The target was a bacterial JAB domain-containing protein: MKDLFDYYEGEQERCGLIIDGAIFETPNVHPDPKEGFEIDAADVVRYIDQIEGIWHTHPGASSVLSGADKAYMEMWPDVSHFIVGLEGITEYKVENGVVLDANHIPR

The starting binder was a nanobody, numbered sequentially along its chain: EVQLVESGGGTVQPGGSLRLSCEVSGTDFKIYMMGWDRQAPGKQRELVATIFFRGSTKYADSVKGRFAISRDKDKNTVYLEMNNLKPEDTAVYYCDVKYFDFETEEEYDSWGQGTQVTVSS

None of these binders was made or assayed, and all structures and binding effects are predictions.

In the first trial, incorporating K30→L, K98→R and E103→D was predicted to boost affinity. In CDR1, K30 had formed a salt bridge with the target's D49 and rested on V45, whereas leucine made a nonpolar contact with I48. In CDR3, R98 lay more fully against the target's M75 than lysine had, and position 103 made no lasting contact either way. No replacement could be credited individually, and all three entered the baseline, the best design so far.

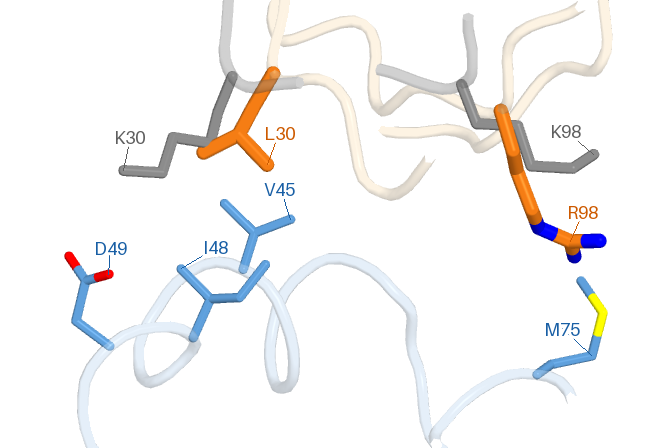
K30→L and K98→R near the target's V45, I48, D49 and M75, with old side chains gray, new ones orange and target residues blue. Only one of the repeated predictions is pictured each time, with dashes for its possible hydrogen bonds; the text counts only contacts that most of the models share.

Adding E107→L to CDR3 was expected to make binding weaker. Leucine kept the glutamate's contact with the target's A41 and also reached V45, but the binder's L30 lost I48, and F52 and R98 lost M75. New polar contacts elsewhere apparently did not compensate, and E107 was retained.

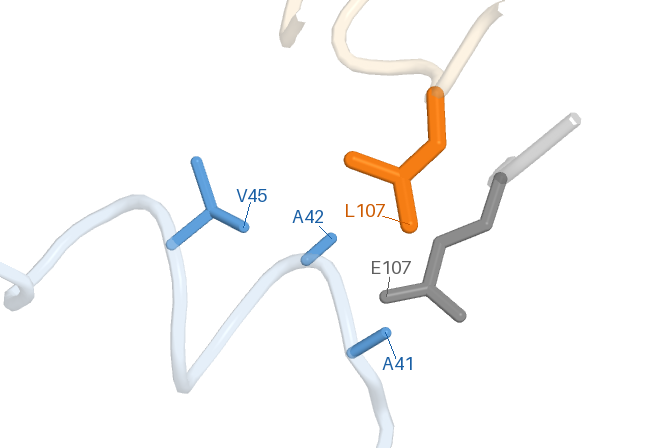
E107→L beside the target's A41, A42 and V45.

Together, F52→M, S56→Y, R98→I and F100→M greatly weakened predicted binding, and no reliable complex emerged. The variant gave up the binder's aromatic rings against the target's M75 and P77 (F52) and its A41, A42 and V45 (F100), along with the serine that hydrogen-bonded to D78. Any of the changes might have been responsible, and none was kept.

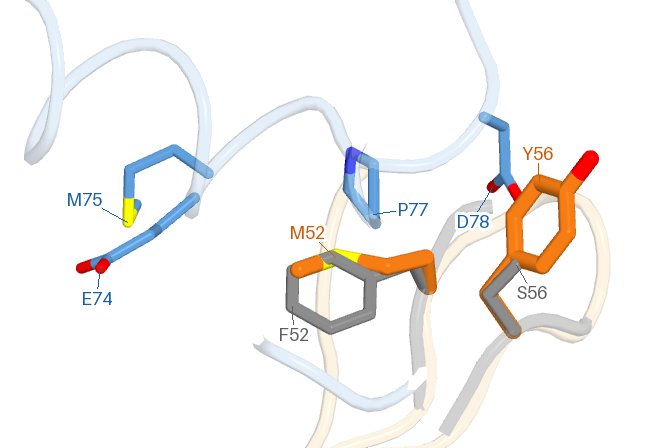
F52→M and S56→Y, overlaid on the baseline pose, near the target's E74, M75, P77 and D78.

Incorporating F102→Y in CDR3 raised predicted affinity and set a new baseline. Both rings lay against V45 on a target helix, and the binder's F53 regained contact with D49. The added hydroxyl had no evident partner, so the contacts did not fully explain the gain.

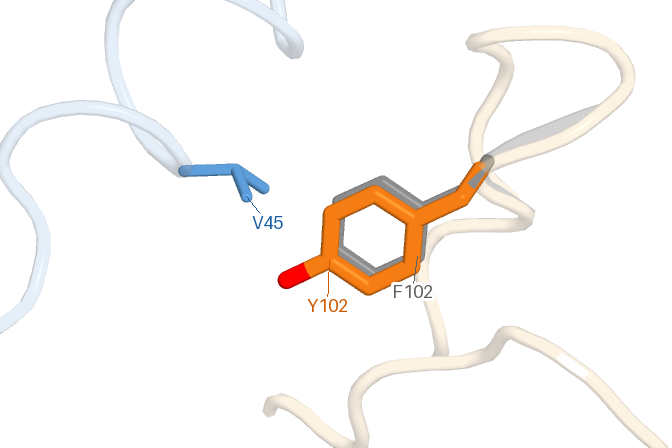
F102→Y beside the target's V45.

Adding Y32→F, F53→Y, S56→Y and Y102→M was expected to loosen binding. Y53 gained a hydrogen bond to the target's D49, while Y56 traded the serine's bond to D78 for bonds to the backbone of N96 and G97. M102 still met the target's V45, but binder positions 30 and 32 both lost I48. These losses may have outweighed the new bonds, and the baseline stood.

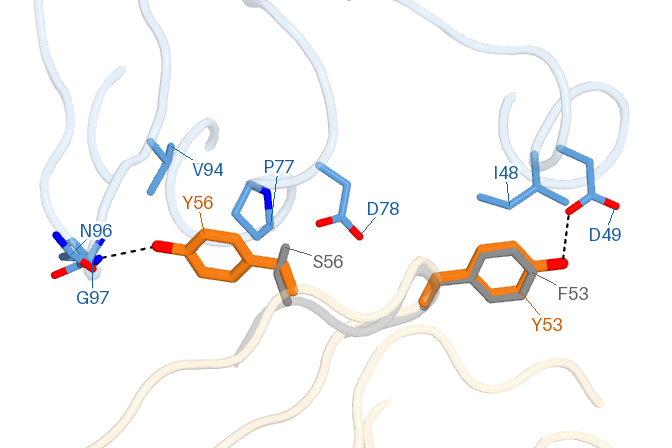
S56→Y and F53→Y among the target's I48, D49, P77, D78, V94, N96 and G97.

The combination of D28→N, Y32→L, F52→W and F53→Y strengthened predicted binding. In CDR2, W52 remained on the target's P77 and hydrogen-bonded to the backbone of M75, which phenylalanine, lacking a ring NH, could not do. Y53 again bonded to the target's D49. The binder's S56 gained a bond to the backbone of P77, and its K58 and Y59 engaged N96. In CDR1, N28 made no stable contact, and L32 only grazed the target's V45, I48 and W76, which tyrosine had covered. The richer CDR2 network plausibly explained the gain, and all four replacements were carried forward.

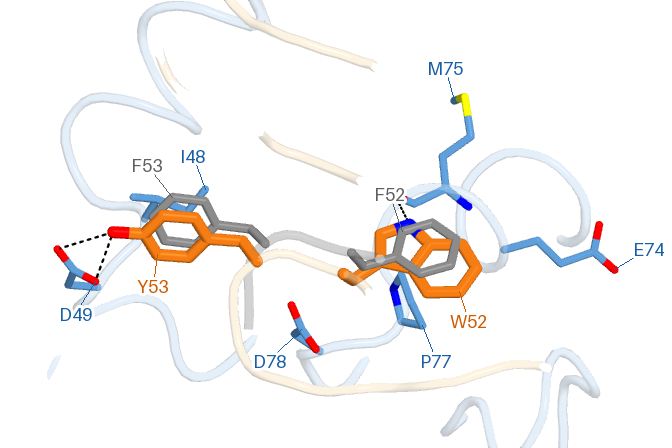
F52→W and F53→Y near the target's I48, D49, E74, M75, P77 and D78.

Incorporating Y59→F left predicted affinity about the same. This CDR2 residue bonded to the target's N96 through its own backbone, so the hydroxyl was presumably dispensable. The baseline kept tyrosine.

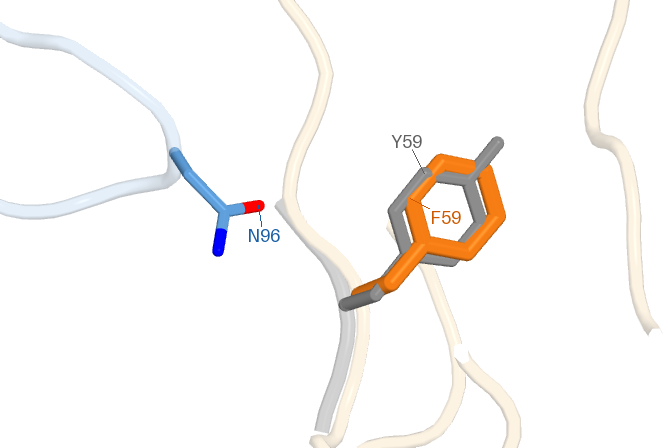
Y59→F beside the target's N96.

Adding W52→H was expected to make binding little different, and it was not adopted. Histidine preserved the contact with the target's P77 but lost the bond to M75. This suggested that a flat ring against the proline mattered more than that hydrogen bond.

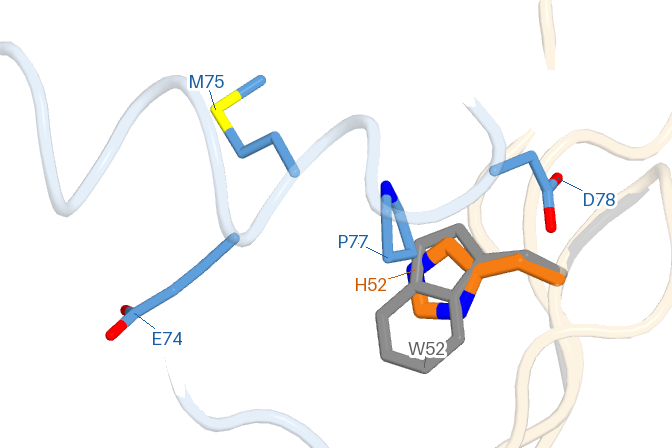
W52→H near the target's E74, M75, P77 and D78.

The set L30→W, R54→H and S56→N sharply weakened predicted binding, leaving no dependable model of the complex. In the baseline, the binder's R54 bonded to the target backbone at I48 and I51, and S56 bonded to P77 and D78. Histidine lacks arginine's reach, and the other two replacements added bulk, but their effects could not be separated. All were discarded.

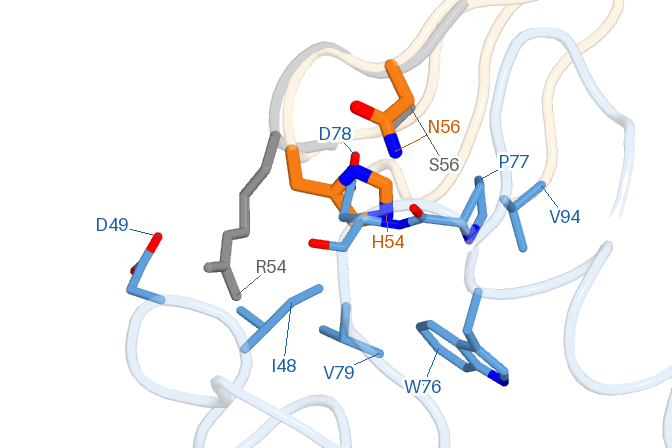
R54→H and S56→N, overlaid on the baseline pose, near the target's I48, D49 and W76 to V79.

Incorporating R54→W alone was predicted to reduce affinity severely, and arginine stayed. Tryptophan lay against the target's I48, W76, D78 and V79 and kept a bond to the I48 backbone. However, the position's bonds to I51 and D78 disappeared, as did the bond from the binder's S56 to P77. This site probably favored a long, flexible donor of several hydrogen bonds over a broad ring.

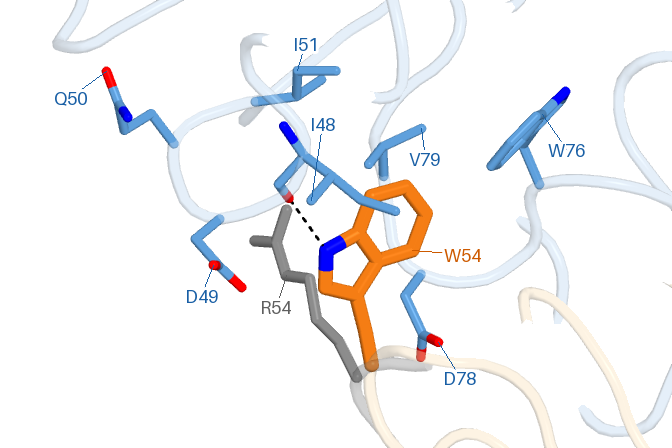
R54→W among the target's I48 to I51, W76, D78 and V79.

Adding W52→K, Y53→K, S56→D and T57→H was expected to make binding far weaker, with no credible bound arrangement. The lysines removed the rings that had rested on the target's P77, I48 and D49, and aspartate would have brought a negative charge beside the target's D78. Either change could have disrupted CDR2, and the baseline was unchanged.

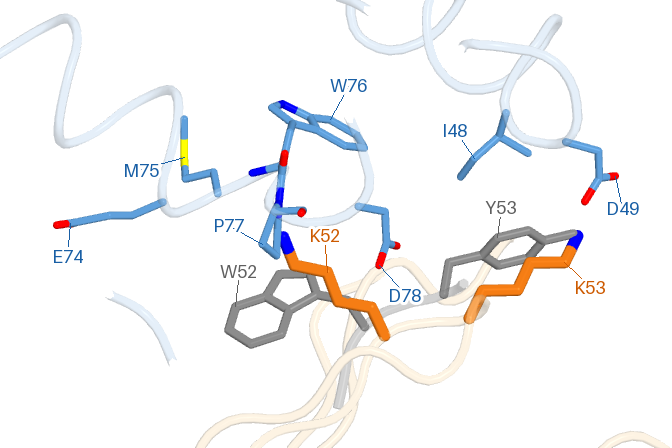
Y53→K and W52→K, overlaid on the baseline pose, near the target's I48, D49 and E74 to D78.

Jointly, Y53→A, S56→Y and R98→F greatly weakened predicted binding and were rejected. The binder's placement was too uncertain to assign contacts. Alanine could not have matched tyrosine's contacts with the target's I48 and D49, while R98 had only brushed M75. Since Y56 had permitted a defined complex earlier, it was unlikely to be the sole cause.

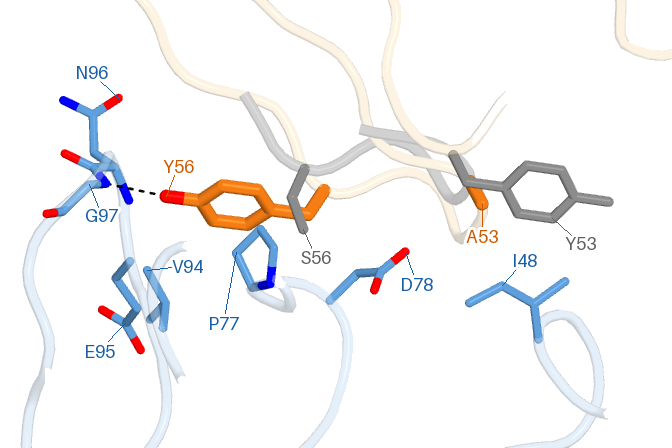
S56→Y and Y53→A near the target's I48, P77, D78 and V94 to G97.

Incorporating T57→Q did not appreciably alter predicted affinity. Both side chains sat at the edge of the CDR2 contact, scarcely reaching the target's N96 and G97, which probably explained the tolerance. Threonine remained.

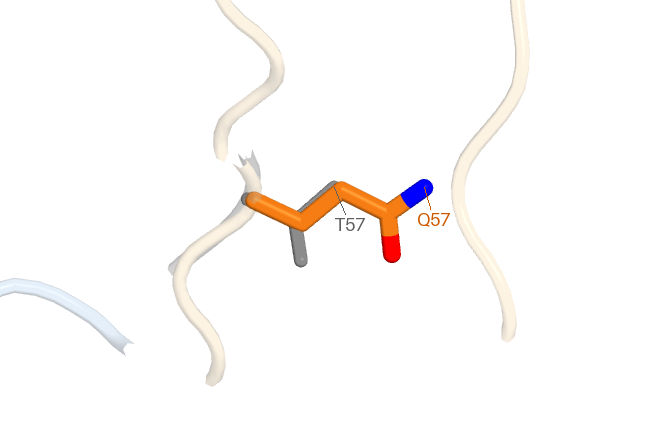
T57→Q, with no target residue near enough to be drawn.

Adding W52→I was expected to make binding much weaker, and it was set aside. Isoleucine touched the target's P77 and D78 but made no bond to M75. The binder's R54 and S56 also lost their backbone bonds to D78, and S56 its bond to P77. Because histidine had been tolerated without the M75 bond, the likelier cause was a branched side chain unsettling its neighbors.

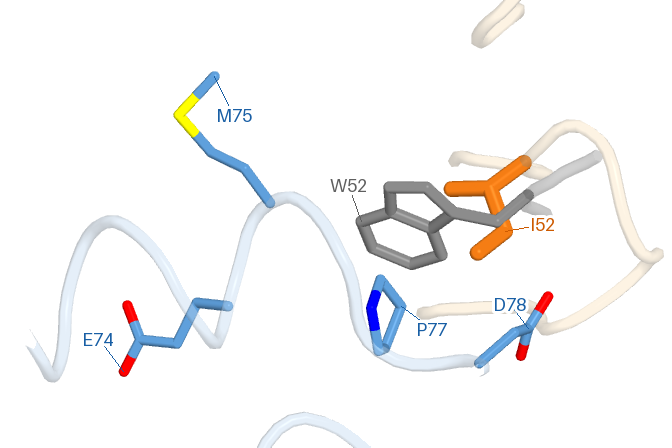
W52→I near the target's E74, M75, P77 and D78.

In combination, N28→D, L30→R, W52→Y and E107→I greatly weakened predicted binding and were not retained. R30 exchanged contact with the target's I48 for a salt bridge to D49, I107 reached W76 as well as A41, and D28 made no lasting contact. Y52 stayed on the target's P77 without bonding to M75, while the binder's S56 lost P77 and Y102 lost V45. A ring at position 52 thus did not suffice, although no single replacement could be blamed.

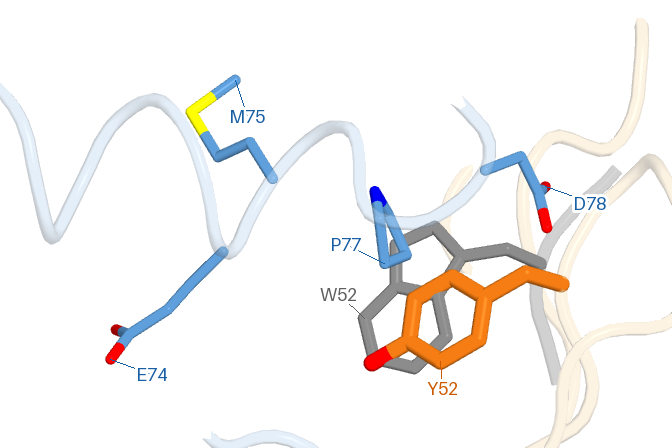
W52→Y near the target's E74, M75, P77 and D78.

Incorporating L32→I in CDR1 left predicted affinity essentially unchanged. Isoleucine sat more closely against the target's V45 and W76, and the binder's L30 also reached V45. This extra nonpolar contact brought no clear benefit, so leucine was kept.

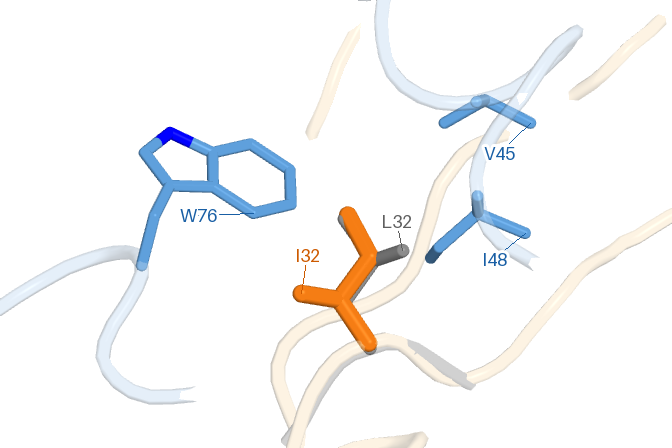
L32→I beside the target's V45, I48 and W76.

The best design overall came from the sixth trial and carried D28→N, K30→L, Y32→L, F52→W, F53→Y, K98→R, F102→Y and E103→D. It was predicted to bind far better than the starting nanobody, with moderate confidence in the modelled interface.

Its sequence was: EVQLVESGGGTVQPGGSLRLSCEVSGTNFLILMMGWDRQAPGKQRELVATIWYRGSTKYADSVKGRFAISRDKDKNTVYLEMNNLKPEDTAVYYCDVRYFDYDTEEEYDSWGQGTQVTVSS

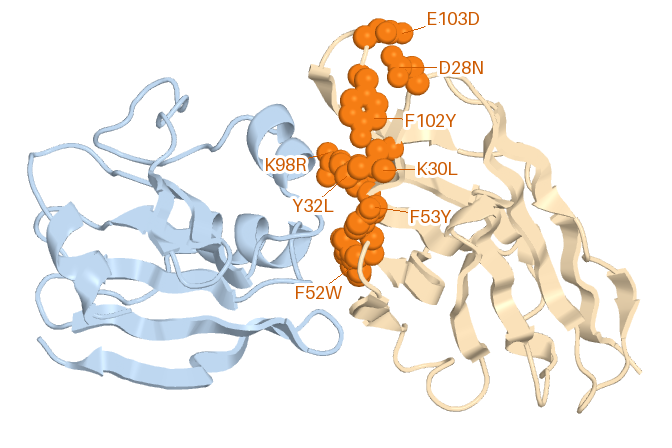
The final complex, with the target pale blue, the binder pale orange and side chains differing from the start as orange spheres.

Overall, the predictions favored a binder whose CDR2 gripped the target loops around I48 to I51 and P77 to D78. The clearest preferences were for arginine at binder position 54, bonding to the target backbone, and for tryptophan or histidine at 52, against the proline. Tyrosine at 53 and a small serine at 56 suited the target's D49 and D78, respectively, though neither was varied alone. The binder's L30 covered I48, while aromatic rings at 100 and 102, preferably tyrosine at 102, covered the helix bearing A41, A42 and V45. Binder positions 32, 57 and 59 tolerated the modest single replacements tried. The predictions argued against tryptophan at 54, isoleucine at 52 and leucine in place of E107, each of which made new nonpolar contacts at the expense of existing interactions.